# Reading a minibinder interface on a phage head-tail adapter protein

A loop tyrosine stands out in the binding site of the phage head-tail adapter protein from [Ruminococcus] lactaris, with side chains of the starting 79-residue helical minibinder gathered around it. The rest of the site runs across a set of strands to loops bearing arginines.

Target sequence: MSINRDMKECRLIKEVFTRTTSGVQRRDRKVSGTIQAAIYKKNESKMYGSEVYLQATHTGVTRSRNIKAGDQLESDGVIYLIEDCNPDSRLTNLILKVIENG

Starting binder: PSPAERRRQAIAEHFELFGKLFRVFLALFPEITEGEIDREIEIFLRNVLTVNGIDPDAFEAFEGMKAFLRSEYEAFKAQ

Folding the sequences together gives this model.
Amino acid sequence: MSINRDMKECRLIKEVFTRTTSGVQRRDRKVSGTIQAAIYKKNESKMYGSEVYLQATHTGVTRSRNIKAGDQLESDGVIYLIEDCNPDSRLTNLILKVIENG
Amino acid sequence: PSPAERRRQAIAEHFELFGKLFRVFLALFPEITEGEIDREIEIFLRNVLTVNGIDPDAFEAFEGMKAFLRSEYEAFKAQ
């Protein structure tokens, strides 16, 4: 078995919703598990892309299908917000923004 | 830099970035055959452009990028 060396284990962080004792809905973030992803710094060109994609700092790929925009990935002390993802027949493509350690 | 120079630089940067992603793809799916690769390149490129907010039908360098990714596949096979 050959594992691509650029694939790194990332902690998957998901929003969870709870209610306080007063009934107010609260949003927490919790580690839901891990996924494998290759993450690369996006170039800073502003010639192409939507406003969301122009603000993104990184792009990547993962085999995971259990992710959506709004989820976060943590790798090597860096936290990335998943701005968007696009699953294809083989991989899920990711657009990411560093929100911690950046 | 001129507007044309900035455009060429932006295109080159996208070639580099998408090349990196494509090499990951090839390493994960080495069983893709020569009969399949042109279709796989088309699907890969359209999906990666879409997630980057780039309309594949409006991307001026689309055919050039396909040729570049085909050359990456040929290099991968030669290893």
């Amino acid at each position: 078995m050959s594992i691509n060396r650029d694939m790194k284990e990332c902690r998957l962080i998901k929003e969870v919703f709870t209610r306080t004792t007063s009934g107010v809905q609260r949003r927490d973030r919790k580690v839901s598990g891990t996924i494998q992803a290759a993450i690369y710094k996006k170039n800073e060109s502003k010639m192409y892309g939507s406003e969301v994609y122009l603000q993104a700092t990184h792009t990547g790929v993962t085999r995971s299908r259990n992710i959506k925009a709004g989820d976060q990935l943590e790798s090597d002390g860096v936290i990335y917000l998943i701005e968007d993802c696009n699953p294809d027949s083989r991989l899920t493509n990711l657009i990411l923004k560093v929100i911690e350690n950046g | 830099p001129s507007p044309a120079e900035r455009r060429r630089q932006a295109i080159a940067e996208h070639f580099e970035l998408f090349g990196k992603l494509f090499r990951v793809f090839l390493a994960l799916f080495p069983e893709i055959t020569e009969g399949e690769i042109d279709r796989e390149i088309e699907i890969f490129l359209r999906n990666v452009l879409t997630v980057n907010g780039i309309d594949p039908d409006a991307f001026e360098a689309f055919e050039g990028m396909k040729a570049f990714l085909r050359s990456e596949y040929e290099a991968f096979k030669a290893q």

All structures and binding outcomes here are computed rather than measured. Each design makes one mutation in the running best, initially the starting binder, and is compared with it.

## L28E

The binder's L28, at the end of helix 1, rests against target M7. With glutamate here, predicted affinity is far higher, and this design becomes the running best. E28 keeps the M7 contact, reaches target L91, and forms a salt bridge and a backbone hydrogen bond with target R63. The charge pairing probably accounts for much of the gain.

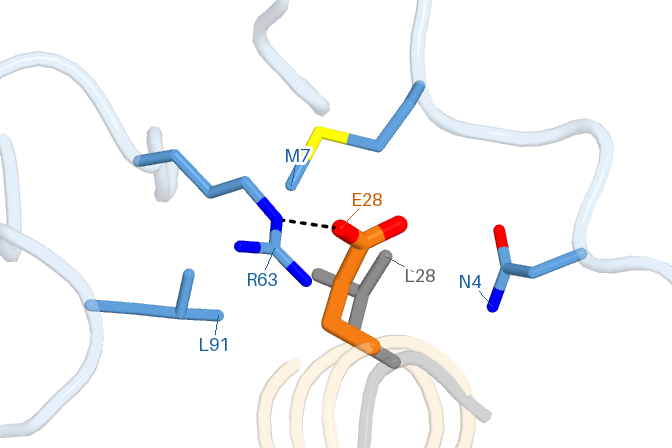
L28E, with the old side chain in gray, the new one in orange, and target N4, M7, R63 and L91 in blue. Dashes in these pictures mark polar contacts in a single prediction; only those that persist from model to model count as bonds in the text.

## K20L

K20, on binder helix 1, lies against the target's Y40. The leucine design is predicted to bind worse, so lysine stays. Leucine still touches Y40, but lysine's long, flexible chain and positive tip may suit an aromatic ring better than a branched hydrocarbon does.

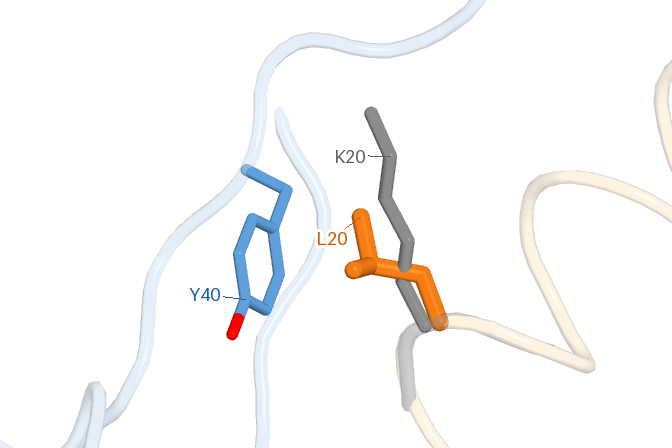
K20L beside target Y40.

## F29N

In the loop after helix 1, binder F29 contacts target R63, R90 and L91. Changing it to asparagine scores below the running best. N29 retains only R90, and new contacts elsewhere do not compensate. A broad ring seems better able to cover the leucine and the hydrocarbon stems of the arginines.

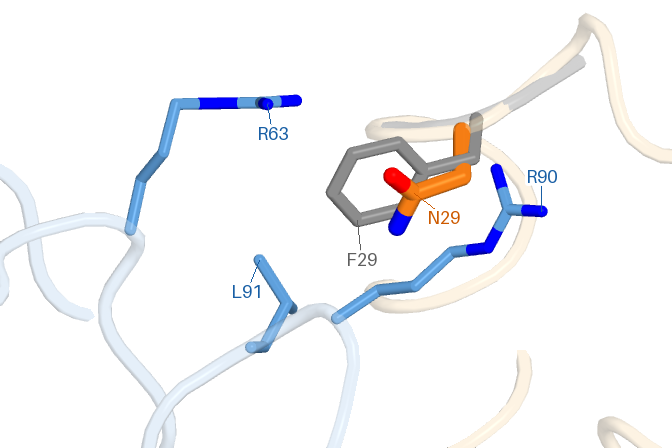
F29N among target R63, R90 and L91.

## L21R

Binder L21 extends from helix 1 onto the target's strands at Y40, T59, G60 and V61. Arginine greatly reduces predicted binding and is not kept. The variant cannot be placed reliably on the target, so its contacts are unknown. A long, charged side chain is probably costly to bury in this largely nonpolar patch.

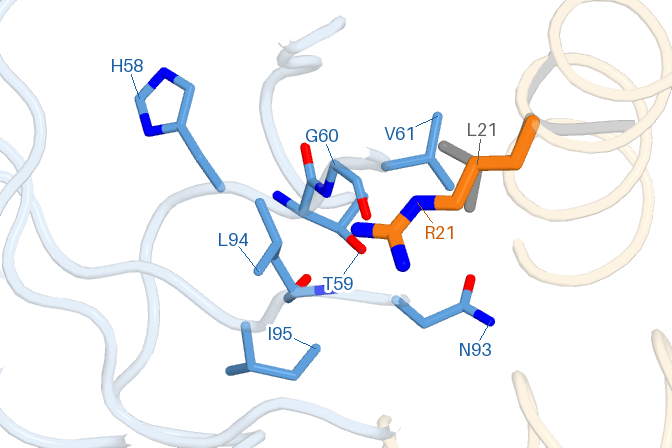
L21R laid onto the earlier design's pose, near target T59, G60, V61, N93 and I95.

## E28N

Binder E28 touches target M7 and L91 and pairs with R63. The asparagine design is expected to be a weaker binder, and glutamate remains. N28 still hydrogen-bonds to R63 but loses the salt bridge and the nonpolar contacts. This suggests that glutamate's charge and reach matter beyond its polarity.

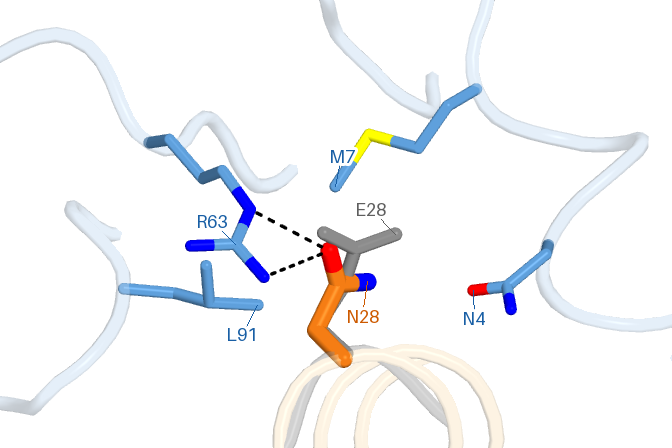
E28N with target N4, M7, R63 and L91.

## F59D

F59, in the binder loop after helix 2, leans on the target's loop tyrosine, Y48. Predicted binding is improved with aspartate, which joins E28 in the running best. D59 stays against Y48 and adds a hydrogen bond to it. Nearby, binder M65 meets Y48, I54 meets target G49, and R7 bonds to the backbone of target M47, while binder A10 loosens its contacts. Tyrosine offers a hydroxyl as well as a ring, and the gain may reflect both the new polar partner and this local resettling.

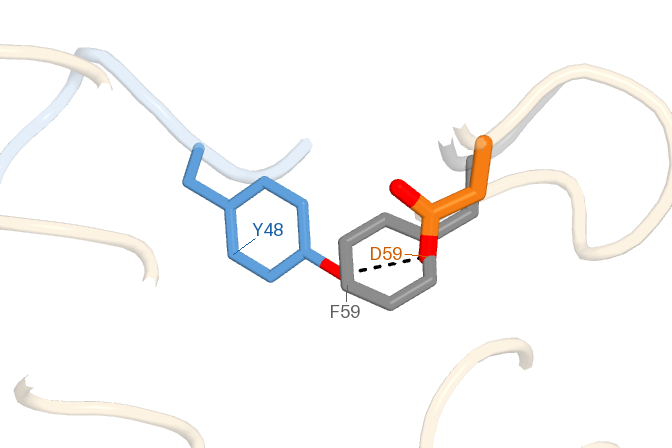
F59D next to target Y48.

## R7W

Early in helix 1, binder R7 touches target M47 and hydrogen-bonds to its backbone. Predicted affinity is lower with tryptophan, so arginine is retained. W7 lies against M47 and Y48 without that bond, and a backbone link between binder N52 and target S50 also disappears. Extra nonpolar contact apparently fails to repay these losses.

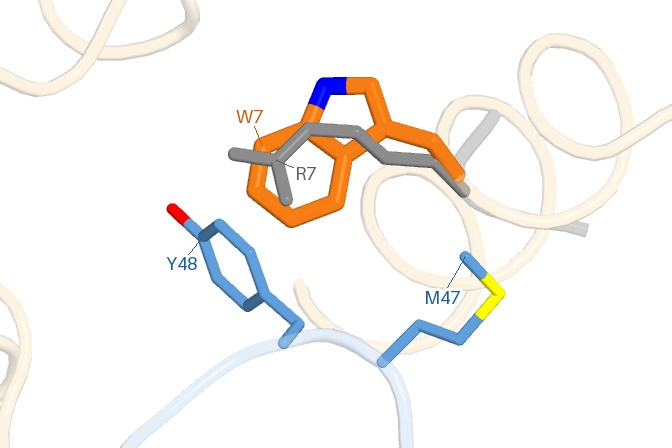
R7W alongside target M47 and Y48.

## N47Q

N47, on binder helix 2, hydrogen-bonds to target N86 and N93 and touches S89. Glutamine leaves predicted binding essentially unchanged and is not carried forward. Q47 keeps the same neighbors and the backbone bonds with N86, but trades the bonds to the N86 and N93 side chains for one to the backbone of target L91. The exchange appears roughly even.

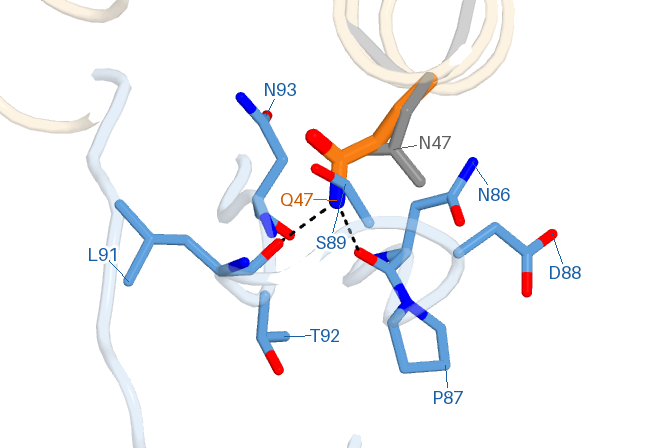
N47Q with target N86, S89, L91 and N93.

## K20A

Binder K20, still resting on target Y40, is now shortened to alanine. The design scores below the running best and is set aside. A20 remains in contact with Y40, while the hydrogen bonds of binder N47 rearrange elsewhere. As with leucine, simply touching the ring seems insufficient, although the contacts do not show what lysine adds.

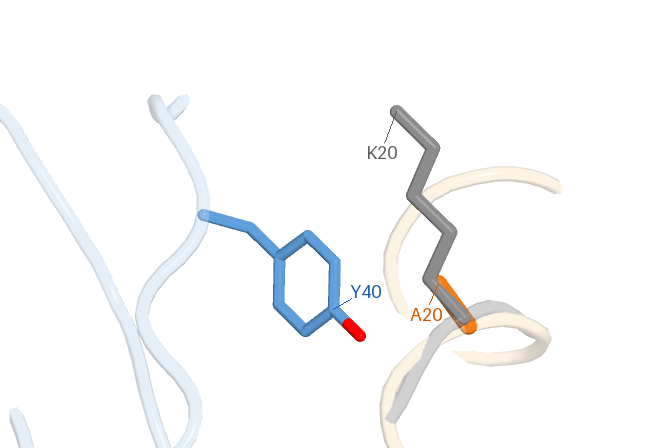
K20A beside target Y40.

## F25L

On helix 1, binder F25 sits against target R90 and L91. The leucine design scores about level with the running best, which keeps phenylalanine. L25 holds on to L91 and gives up R90. That loss may be cheap because other binder residues also surround the arginine.

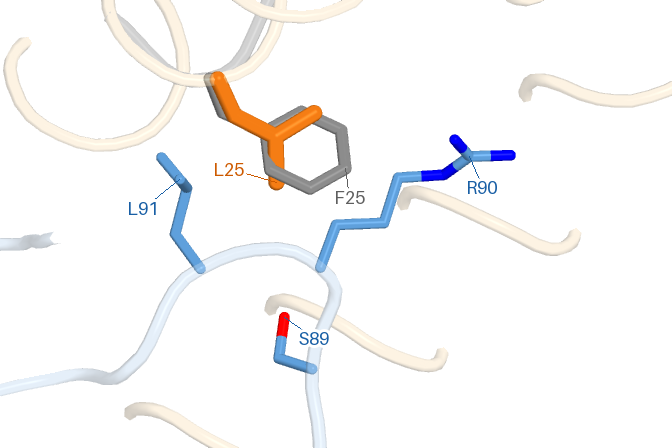
F25L near target S89, R90 and L91.

## A10E

Binder A10, on helix 1, only grazes target S45, M47 and Y48. With glutamate, predicted affinity is about the same, and alanine stays. E10 hydrogen-bonds to S45 and to the target backbone at K46, M47 and Y48. On an exposed loop, such bonds may merely replace those made with water, so more contacts need not mean a better design.

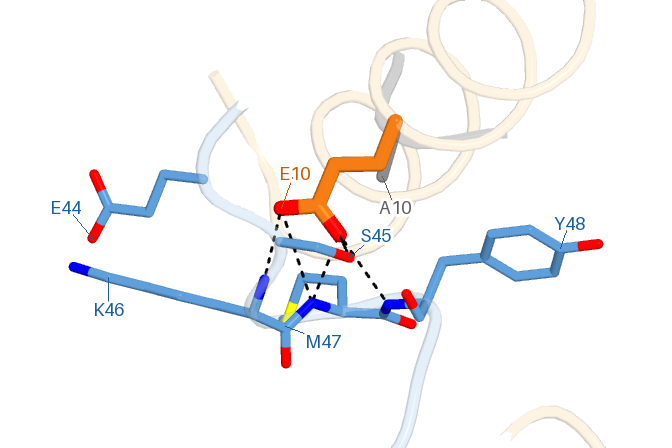
A10E along the target loop from E44 to Y48.

## L21N

Asparagine now replaces binder L21, which covers target Y40, T59, G60 and V61. This design is predicted to bind far worse and is dropped. No dependable arrangement of the complex emerges. Asparagine is close to leucine in size, so together with the arginine result this points to a need for nonpolar character.

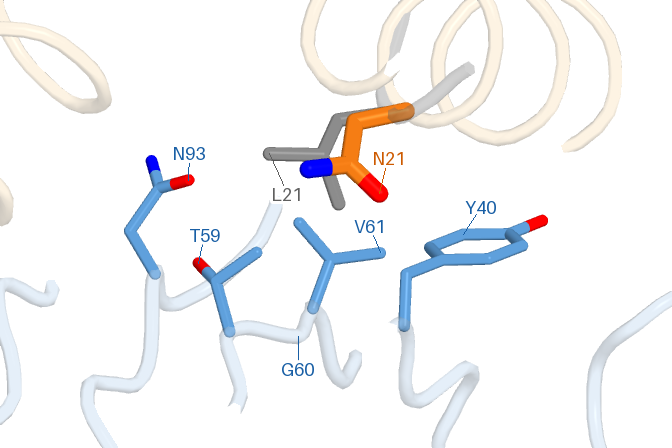
L21N laid onto the earlier design's pose, with target Y40, T59, G60, V61 and N93.

## I11Y

From helix 1, binder I11 presses against target Y48. Tyrosine here scores far below the running best, so isoleucine remains. Y11 hardly meets Y48, binder D59 and M65 lose their packing against it, and R7 loses its bond to target M47. The larger ring probably fits poorly and unsettles the whole cluster.

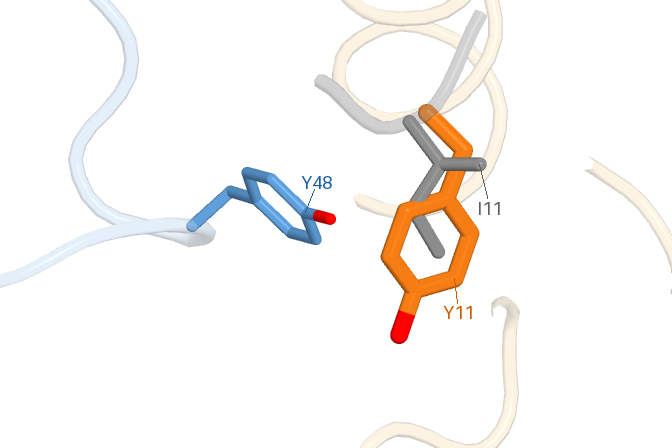
I11Y next to target Y48.

## N47S

Binder N47, which bonds to target N86 and N93 and touches S89, is changed to serine. The design scores above the running best and takes its place. S47 keeps hydrogen bonds to N86 and N93 with less bulk. Elsewhere, binder V51 gains contact with N93, and binder E31 forms a salt bridge with target R90. Both also appear with the neutral N47Q mutation, so the likelier explanation is that serine bonds to the target's side chains from a more compact position.

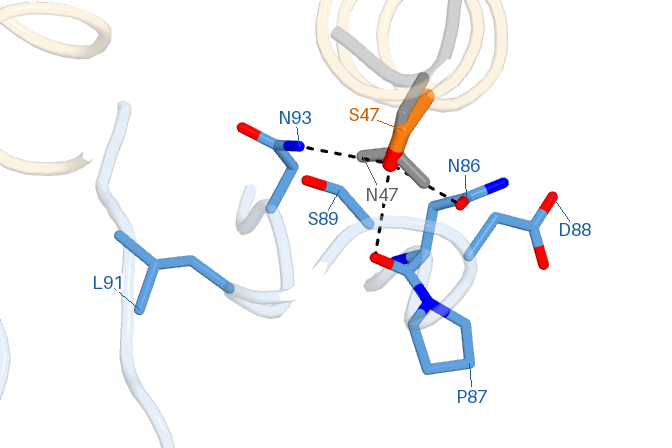
N47S with target N86, D88, S89 and N93.

## V51H

V51, on binder helix 2, nestles among target strand residues D84, C85, N86, N93 and I95. Predicted binding is reduced with histidine, and valine is kept. H51 touches all of these plus L94, but binder S47 shifts its bonding with N86, V48 loses target N93, and L21 loses target T59. The bigger side chain may wedge the helices away from the strands.

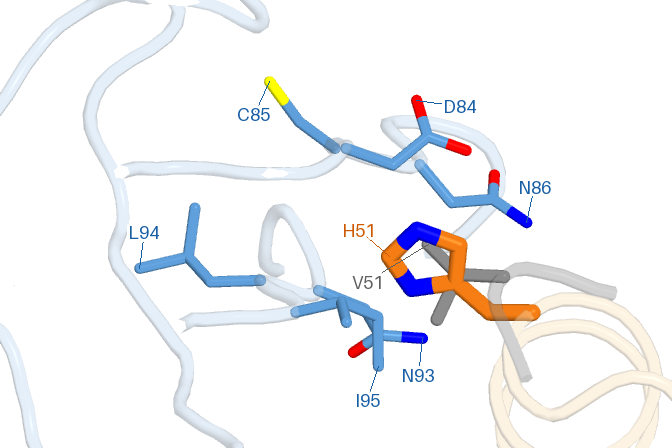
V51H over target D84, C85, N86, N93, L94 and I95.

## V24Q

Binder V24, on helix 1, fits among target M7, A38, Y40 and V61. The glutamine design is expected to be a far weaker binder and is not retained. Its placement is too uncertain to read contacts from. A longer, polar side chain probably suits this hydrophobic patch poorly, echoing position 21 one helical turn away.

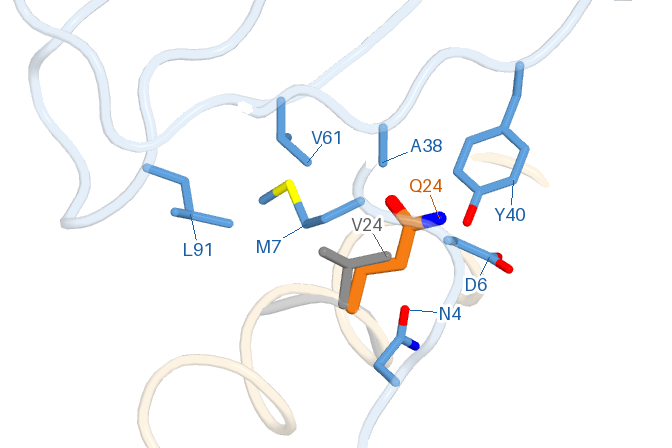
V24Q laid onto the earlier design's pose, near target M7, A38, Y40 and V61.

## E40W

E40, on binder helix 2, lies against target R90 and forms a salt bridge with it. Predicted affinity is far lower with tryptophan, so glutamate stays. The prediction gives no trustworthy binding geometry. Losing the charge pair and adding a bulky ring are both plausible causes, and this mutation cannot separate them.

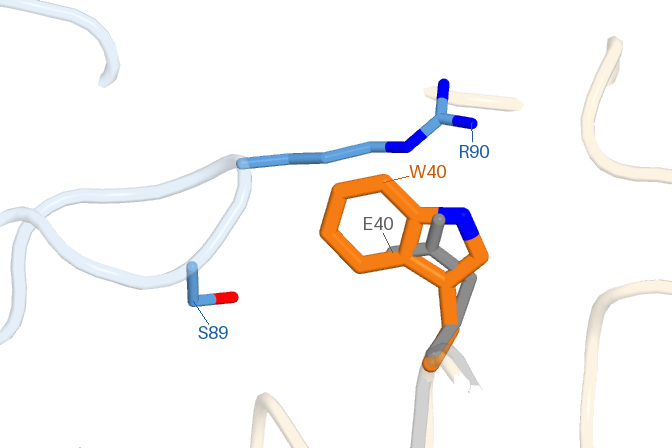
E40W laid onto the earlier design's pose, beside target S89 and R90.

## L28E/F59D/N47S

The best design overall carries L28E/F59D/N47S. It is predicted to bind far better than the start, and its interface is modelled with confidence.

Final binder: PSPAERRRQAIAEHFELFGKLFRVFLAEFPEITEGEIDREIEIFLRSVLTVNGIDPDADEAFEGMKAFLRSEYEAFKAQ

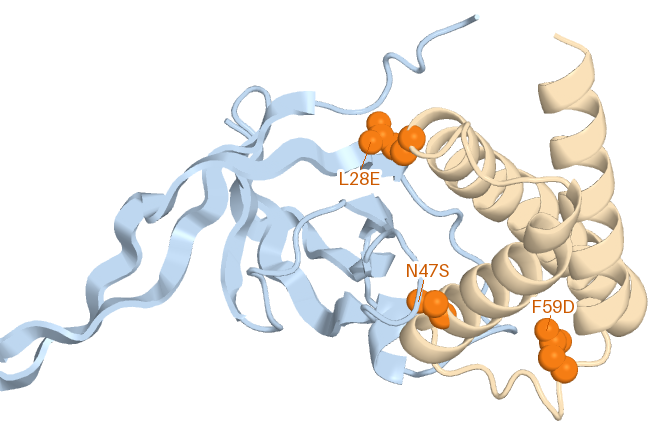
The whole final complex, with the target in pale blue, the binder in pale orange, and the L28E/F59D/N47S side chains as orange spheres.

## What this target wants from a binder

At the center, the predictions favor compact hydrophobic side chains, with binder L21 and V24 covering the strands around target Y40 and V61. Beside them, lysine at position 20 does better than leucine or alanine. The target's R63 and R90 favor acidic partners at binder positions 28 and 40, with the ring of F29 contacting both arginines.

Around target Y48, the preferred binder residues are isoleucine at 11, a hydrogen-bonding aspartate at 59, and arginine at 7 to reach the neighboring backbone. Near target N86 and N93, small side chains fare best: serine at binder position 47 and valine at 51. Positions 10 and 25 tolerate the mutations tried.

The predictions argue against polar side chains at 21 and 24, against giving up the salt bridges at 28 and 40 or the ring at 29, and against bulky rings at 7, 11, 40 and 51, even where they add contacts.